User: How can a small protein grip a site that combines a strand edge, whose backbone needs hydrogen-bond partners, with oily side chains that need shelter from water? My target is a universal stress protein from Piscirickettsiaceae, possibly a single domain of it, and the design is an 83-residue minibinder.

Target: MFTQSQRPYQHLLVALDFSPSGYAAFARAQSMAAQHSTRISVLHVVELPVNHVLEDNAVIGLPGIWDSSLIESLQQGAQHKMQQLAQQVAHGDLNIHFEMVIGHPADEICQYSTQYNVDCILMGFHGHSPLRALLGSTSHSVLQMAHCDVLNVKQHNKE

Starting binder: SNEMKVNLDMRIKLPGGKVFIGEAKMIVDENENVSVAIESFEAEDPEKVTEADIRLALILFLSPLPKFEDLVLFLYRLRKARQ

Here is the predicted structure of the unmutated complex.
């Protein structure tokens, strides 16, 4: 029977690691979705322990600077100014729906895909591997665990 | 237009079912300059979150924005290369 194999994907998940092959995976998902109004979700999993995130944003994370009243003031000021501008701005060319979770990448990717009925998971082939020919460990685990199609996207030339 | 405009809706889930919602807009102009405007950042249920939760979620909201700038610039260049 050809009906299910011929049905266009309804929901794509890009498991984004912000690597070049991960960006290529997002571009592939956009291309795949262009013909059928396919939903695209983007998920990034912050691995435990979360030290890398804190180290990358150490200035932002300084304990004495970030009390609740300062954070609230920044939120309110930004919201006011941006809401006025957003009413004047036309719709964007691209809408990205992004979720960030803390956990083990393969587990969180597959759990998300099951929970939201994802038809295909797209992810970068290499991840952050120093060897460009090797499949990343997260990609390997997702291929074994996922209940839907998985597309591992290789980085193309920078042209 | 020669610009590329991106709306970014971010959902940040912390342990314990604590959720934060953030919105940002990005514009890539014809000179490949990326502009970012943060529209909102708030807890879905403010009564469920502590100051430590807000601090962590804010870091998680802000940390990927430079990486998303790289992504949107990559997409802009890919589109221009196909013209």
């Amino acid at each position: 029977m050809f009906t299910q194999s011929q049905r266009p994907y309804q929901h794509l998940l890009v498991a984004l690691d912000f690597s070049p092959s991960g960006y290529a995976a997002f571009a592939r998902a956009q291309s795949m979705a262009a013909q059928h109004s396919t939903r695209i979700s983007v998920l990034h999993v912050v691995e435990l322990p979360v030290n890398h995130v804190l180290e990358d944003n150490a200035v932002i994370g300084l304990p004495g600077i970030w009390d609740s009243s300062l954070i609230e003031s920044l939120q309110q000021g930004a919201q006011h100014k941006m809401q006025q501008l957003a009413q004047q701005v036309a719709h964007g060319d691209l809408n990205i729906h992004f979720e960030m979770v803390i956990g083990h990448p393969a587990d969180e990717i597959c759990q998300y895909s099951t929970q939201y009925n994802v038809d295909c998971i797209l992810m970068g082939f290499h991840g952050h591997s120093p060897l460009r020919a090797l499949l990343g460990s997260t990609s390997h685990s997702v291929l074994q665990m996922a209940h839907c199609d998985v597309l591992n996207v290789k980085q193309h030339n920078k042209e | 237009s020669n610009e590329m405009k991106v709306n970014l809706d971010m959902r940040i889930k912390l342990p314990g079912g604590k959720v934060f919602i953030g919105e940002a807009k990005m514009i890539v102009d014809e000179n490949e300059n990326v502009s970012v405007a943060i529209e909102s950042f708030e807890a879905e249920d403010p009564e469920k979150v502590t100051e430590a939760d807000i601090r962590l979620a804010l870091i998680l909201f802000l940390s990927p924005l430079p990486k998303f700038e790289d992504l949107v610039l990559f997409l802009y260049r890919l589109r221009k290369a196909r013209q």

Advisor: The starting design, our current lead, pairs its first strand with the target's backbone from D93 to M100, while its helix covers target residues including F18, Y23 and F26. Every structure and outcome here is computed, and none comes from a binding measurement.

User: True or false: with E to K at position 42, L to R at position 60 and L to T at position 78, predicted binding falls below the current lead's.

Advisor: True, it falls far below. The binder's helix residue L60 rests against the target's V46, V53, M100 and I102, whereas its E42 and L78 only graze the target. The variant cannot be placed reliably. A charge in that oily patch is a plausible cause, though the substitutions cannot be separated.

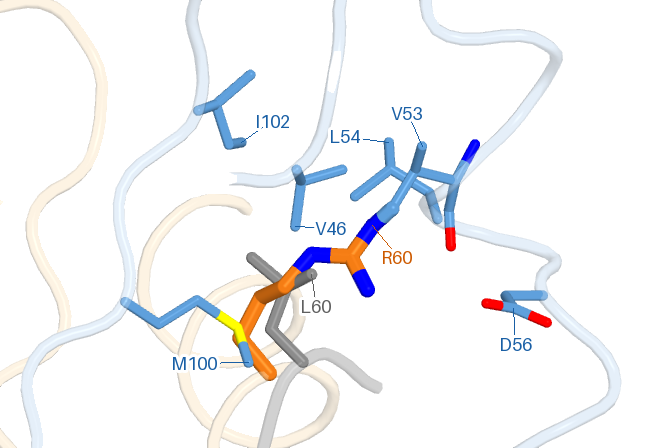
L to R at position 60, with the old side chain gray, the new one orange, and target residues including V46, V53, M100 and I102 blue. In every panel, a dashed line is a polar contact in that particular model; some don't hold up in repeat predictions, and the text doesn't count them.

User: What do R to E at position 11, S to T at position 40 and F to W at position 68 do to affinity?

Advisor: They lower predicted affinity. On the binder's first strand, E11 keeps the backbone pairing but replaces a salt bridge to the target's E99 with like charges, which probably repel. The binder's W68 keeps the phenylalanine's contacts and adds target I96, and its T40 brushes target M82, without rescuing the set.

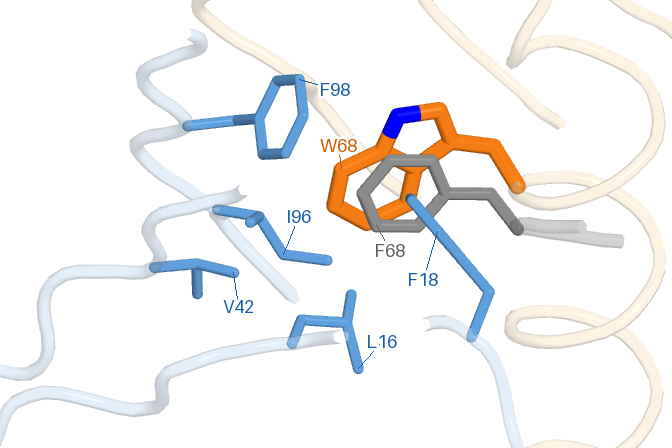
F to W at position 68, beside target L16, F18, I96 and F98.

User: Is the version with N to M at position 7, I to N at position 59 and L to Y at position 71 a better binder than the current lead?

Advisor: No, it is predicted to be much poorer, with no dependable pose. Methionine cannot reproduce the side-chain hydrogen bond from binder N7 to target N95, and tyrosine may fit badly where binder L71 meets target Y23 and F26. The binder's I59 has only glancing contacts to lose.

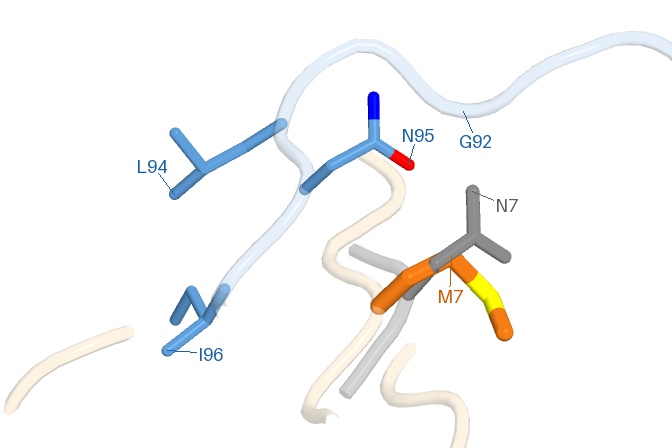
N to M at position 7, overlaid on the earlier pose near target L94, N95 and I96.

User: Evaluate K to P at position 5, E to S at position 51 and L to Q at position 71: better, worse or equivalent?

Advisor: Far worse in the prediction, and no clear pose emerges. Binder K5 pairs with the backbone of target D93 and L94, and proline lacks the amide hydrogen used in strand pairing. The step also puts a polar group at the binder's oily position 71 and shortens its E51, which hydrogen-bonds to target S68. Any of these could contribute.

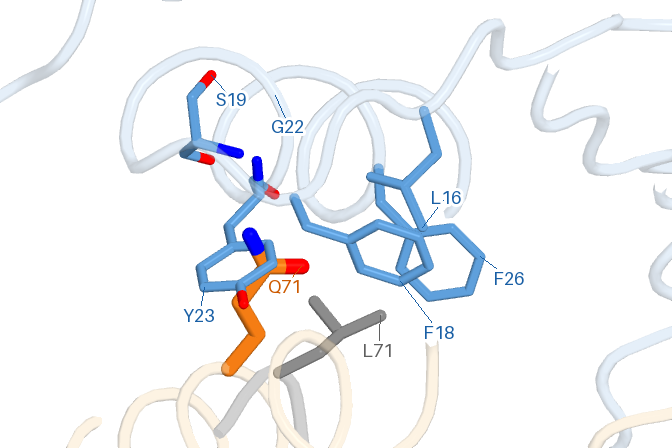
L to Q at position 71, overlaid on the earlier pose near target F18, Y23 and F26.

User: Is binding preserved with L to Y at position 14, L to R at position 58 and L to K at position 71?

Advisor: No, predicted binding drops sharply, and the pose is uncertain. Two leucines of the binder's helix become charged: L58, against target W66 and I71, and L71, against target Y23 and F26. Burying those charges could be costly. The binder's L14 merely skims target I102.

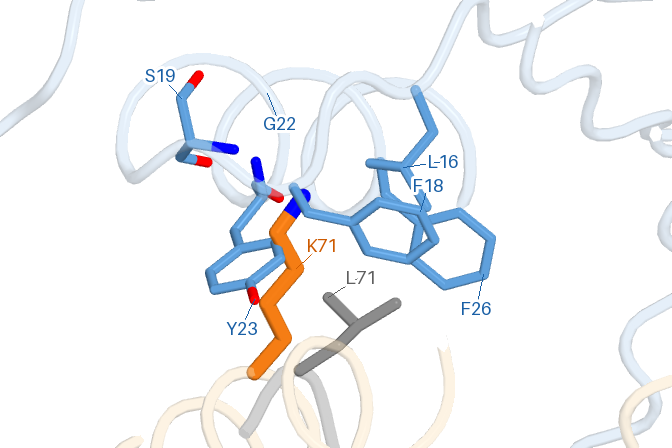
L to K at position 71, overlaid on the earlier pose near target L16, Y23 and F26.

User: True or false: S to P at position 40, L to E at position 58 and E to S at position 69 weaken predicted binding.

Advisor: False, predicted binding improves, and this becomes the current lead. Binder E58 gives up target W66, still touches target I71, and gains a hydrogen bond to target Q75, whose amide suits a carboxylate. The binder's K5 also gains a bond to the backbone of target Q88. Binder positions 40 and 69 make no lasting contact but could act indirectly.

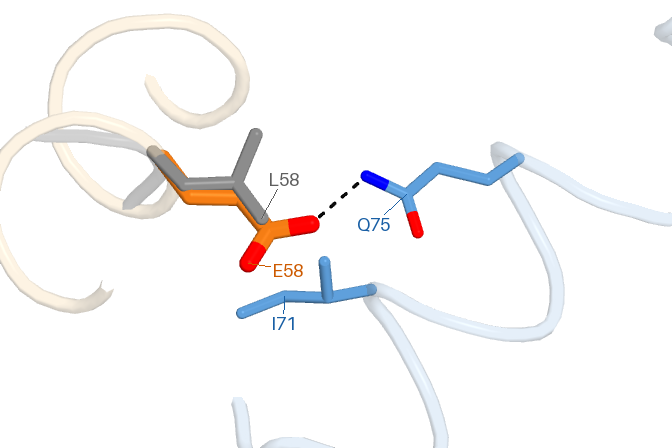
L to E at position 58, with the old binder overlaid on the new pose near target I71 and Q75.

User: What happens to affinity with P to N at position 15, I to R at position 59 and L to F at position 71?

Advisor: Predicted affinity holds steady, so the current lead stays. Binder F71 keeps target Y23 and F26 and adds L16, suggesting that this patch accepts a larger, wholly nonpolar group. Meanwhile, binder positions 15 and 59 loosen their hold on target I102 and W66, respectively. Gains and losses may cancel.

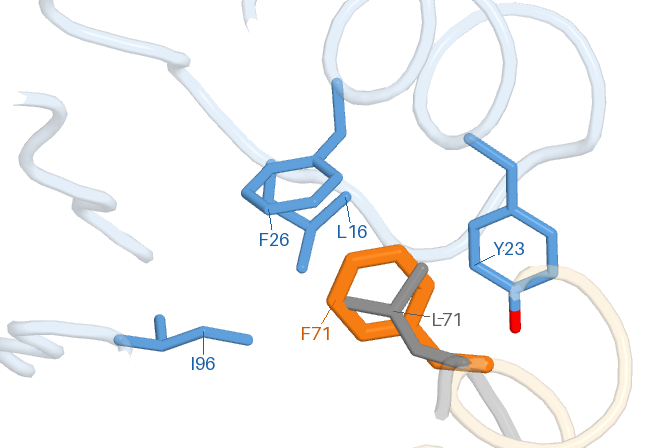
L to F at position 71, among target L16, Y23, F26 and I96.

User: Do E to K at position 3, L to F at position 8 and R to H at position 11 make a better binder?

Advisor: No, the two are predicted to be on par, and the current lead stays. Binder H11 keeps the backbone pairing but loses the salt bridge to target E99. The binder's K13 picks one up, perhaps compensating. Its F8 sits on target I96 as the leucine does, and its position 3 remains peripheral.

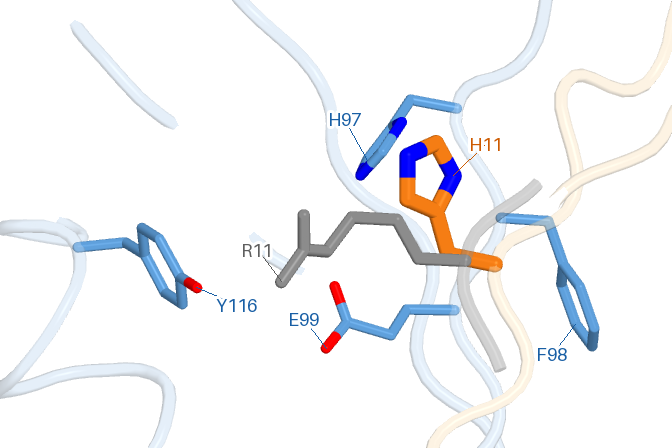
R to H at position 11, near target H97, F98, E99 and Y116.

User: How would you rate L to Q at position 56, K to Q at position 67 and F to L at position 74: better, worse or equivalent?

Advisor: Worse, by prediction. Binder Q67 and L74 keep their predecessors' partners, while Q56 loses faint contact with target L54 and I102. Elsewhere, binder N7 loses its hydrogen bond to target N95. These modest changes do not clearly explain the decline.

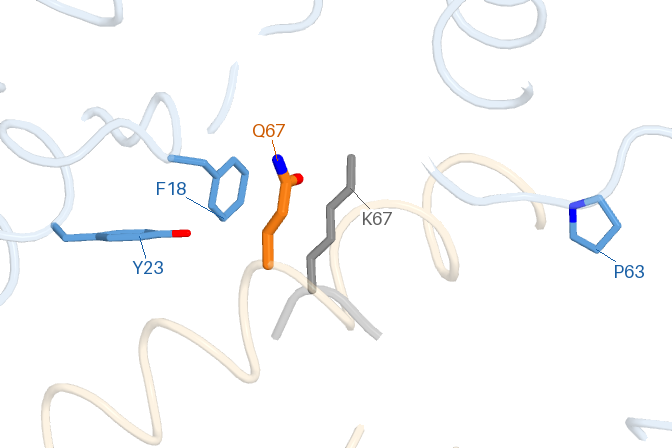
K to Q at position 67, near target F18, Y23 and P63.

User: Does binding hold up with E to L at position 3, L to T at position 60 and K to V at position 67?

Advisor: No, predicted binding is greatly reduced, with no trustworthy pose. Threonine may be too short and polar to replace binder L60 against target M100 and I102, and valine alters the binder's contact with target F18. Both also branch near the backbone, which helices disfavor. Binder position 3 has little contact to begin with.

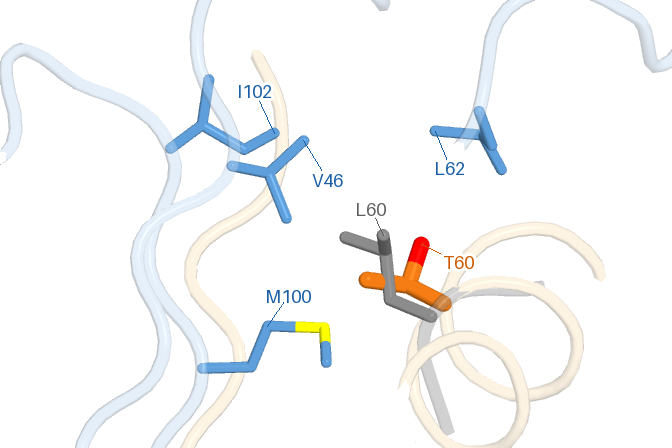
L to T at position 60, overlaid on the earlier pose near target V46, M100 and I102.

User: True or false: with V to T at position 36, R to E at position 55 and K to Y at position 67, predicted binding is weaker than the current lead's.

Advisor: False, it is predicted to be stronger, and all three substitutions carry forward. Binder Y67 keeps the contact with target F18 and the backbone hydrogen bond to target Y23. A ring may cover F18 better than lysine does, but the unchanged partners leave the cause open. Binder T36 and E55 make no persistent contact.

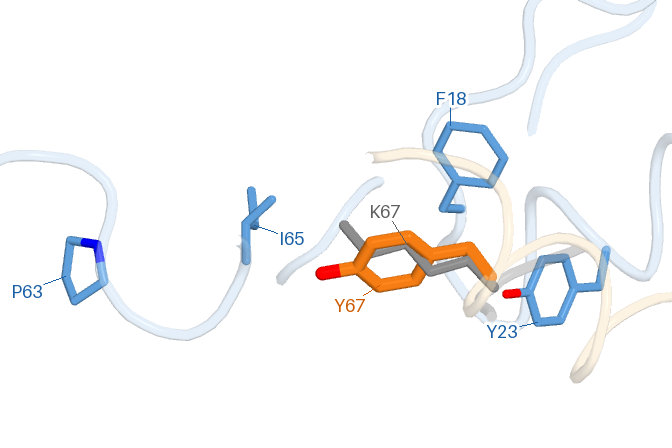
K to Y at position 67, near target F18, Y23, P63 and I65.

User: What do K to T at position 25, E to R at position 55 and L to D at position 62 do to affinity?

Advisor: They raise predicted affinity, giving a new current lead with R55 restored. None of the new side chains steadily touches the target. The binder gives up K25's contacts with target A86 and V89 and L62's slight touch on target L74, and the pose shifts.

Binder Y67 now lies against target F18 and loop residues L62, G64 and I65. Binder F74 meets target W66, I71, L74, Q75 and M82, binder L75 meets target L85 and A86, and binder M4 reaches target V89. The gain may come from this reseating, though no single substitution can be credited.

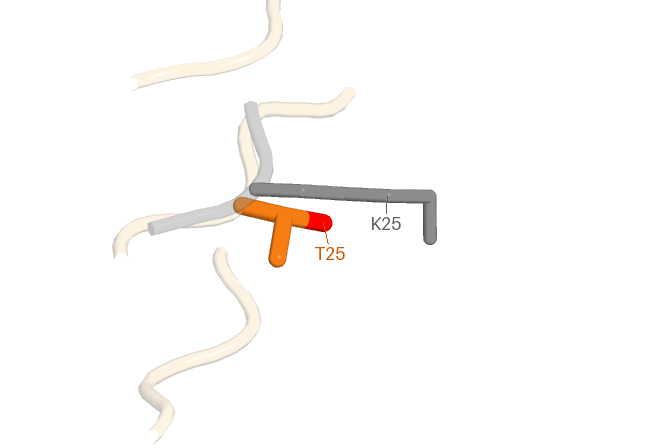
K to T at position 25, with the old binder overlaid on the new pose and no target residue close enough to draw.

User: Does the version with N to S at position 7, R to Y at position 11 and D to N at position 70 beat the current lead?

Advisor: No, it is predicted to bind far more poorly and has no reliable placement. In the current lead, binder N7 hydrogen-bonds to target D93 and N95, binder R11 forms a salt bridge with target E99, and binder D70 leans on target W66. Disturbing two polar supports together may undermine the strand pairing.

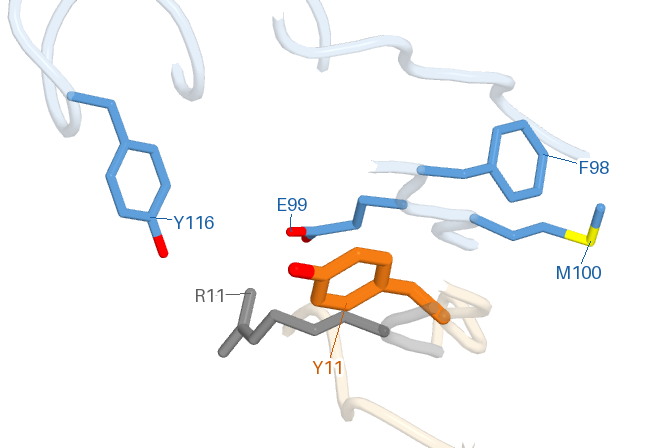
R to Y at position 11, overlaid on the earlier pose near target F98, E99 and M100.

User: Evaluate K to L at position 5, K to R at position 13 and Y to E at position 67: better, worse or equivalent?

Advisor: Predicted binding is much worse. The pose shifts, and binder E67 keeps target F18 but loses the loop residues L62, G64 and I65. A carboxylate is probably a poor cover for that nonpolar surface. New contacts from binder L5 to target A86 and binder R13 to target E99 do not make up the difference.

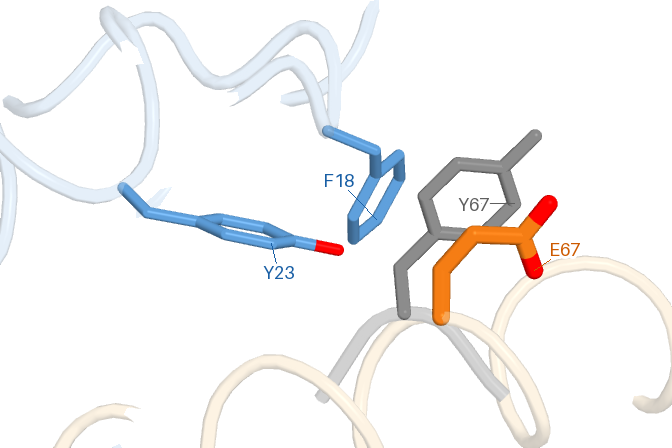
Y to E at position 67, with the old binder overlaid on the new pose near target F18 and Y23.

User: Is binding preserved with L to F at position 56, L to A at position 60 and L to M at position 75?

Advisor: No, modelled binding falls steeply. Binder L60 covers target I60, M100 and I102, whereas alanine scarcely reaches M100. The pose shifts, with binder M75 landing on target F26, A27 and Q30 instead of L85 and A86. Binder F56 gains target V50, L54 and I102, apparently too little compensation.

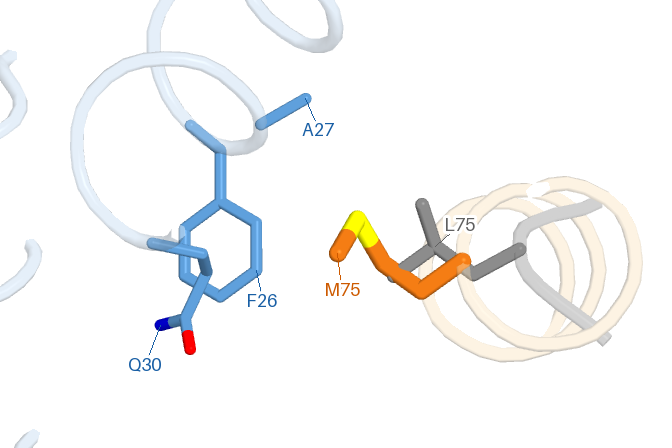
L to M at position 75, with the old binder overlaid on the new pose near target F26, A27 and Q30.

User: True or false: Y to L at position 67, L to M at position 75 and R to Q at position 82 leave predicted binding below the current lead's.

Advisor: True, by a wide margin. Binder L67 retains target F18 but loses the neighboring loop, so being oily may not suffice here. The pose shifts, binder M75 again sits by target F26, A27 and Q30, and binder position 82 loses its light touch on target Q83 and Q87.

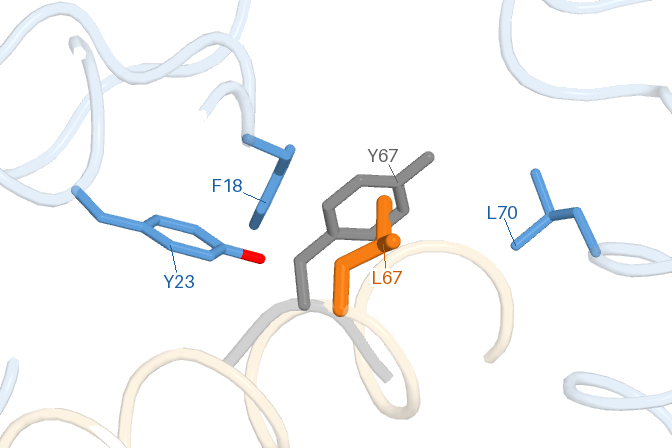
Y to L at position 67, with the old binder overlaid on the new pose near target F18, Y23 and L70.

User: How does affinity respond to N to T at position 7, I to T at position 59 and Y to M at position 67?

Advisor: Predicted affinity drops greatly. In a shifted pose, binder M67 reaches target F18, L62 and W66 but misses G64 and I65. Binder T7 keeps its backbone pairing but loses the bonds to target D93 and N95, and binder T59 lets go of target I60. These losses may add up.

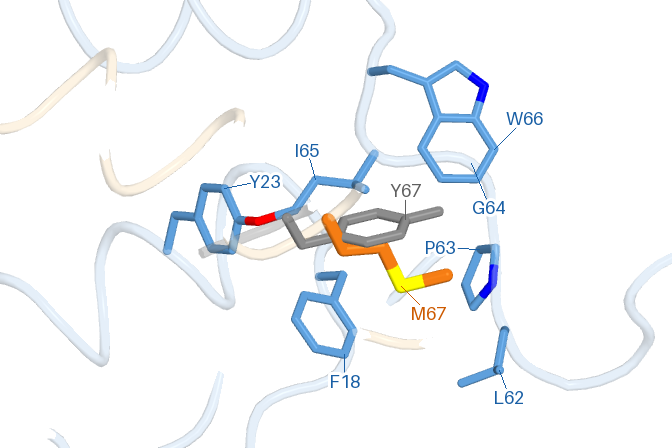
Y to M at position 67, near target F18, Y23 and the loop from L62 to W66.

User: Which design is best overall?

Advisor: The design from the twelfth step, predicted to bind far better than the start, with a confidently modelled interface. It carries the new residues T25, T36, P40, E58, D62, Y67 and S69.

Final binder: SNEMKVNLDMRIKLPGGKVFIGEATMIVDENENVSTAIEPFEAEDPEKVTEADIRLAEILFDSPLPYFSDLVLFLYRLRKARQ

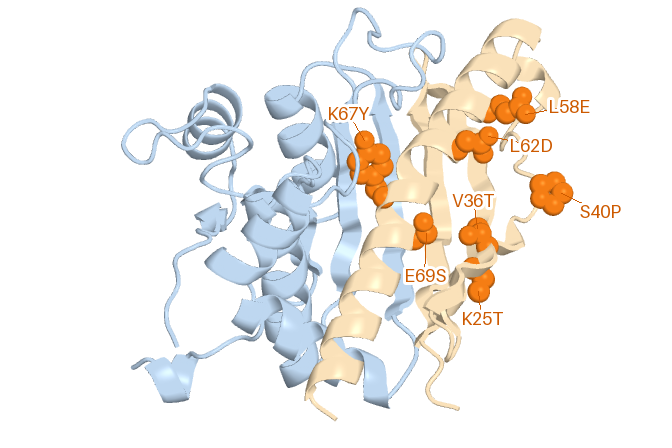
The final complex, with the target pale blue, the binder pale orange, and side chains that differ from the start as orange spheres.

User: What does this target want from a binder?

Advisor: The predictions favor a binder strand, positions 5 to 13, paired with the target's L94 to I102. It carries nonpolar side chains at 6, 8 and 10, asparagine at 7 for hydrogen bonding, and a positive charge near target E99.

On the binder's helix, they favor leucine at 60 against target M100 and I102, tyrosine at 67 between target F18 and the nearby loop, phenylalanine at 68 and 74, leucine or perhaps phenylalanine at 71, and leucine at 75.

They disfavor sets with proline at binder position 5, an acid at 11, a charged or small residue at 60, a polar group at 71, or a replacement for Y67. Because the substitutions come in groups, each of these preferences remains an inference.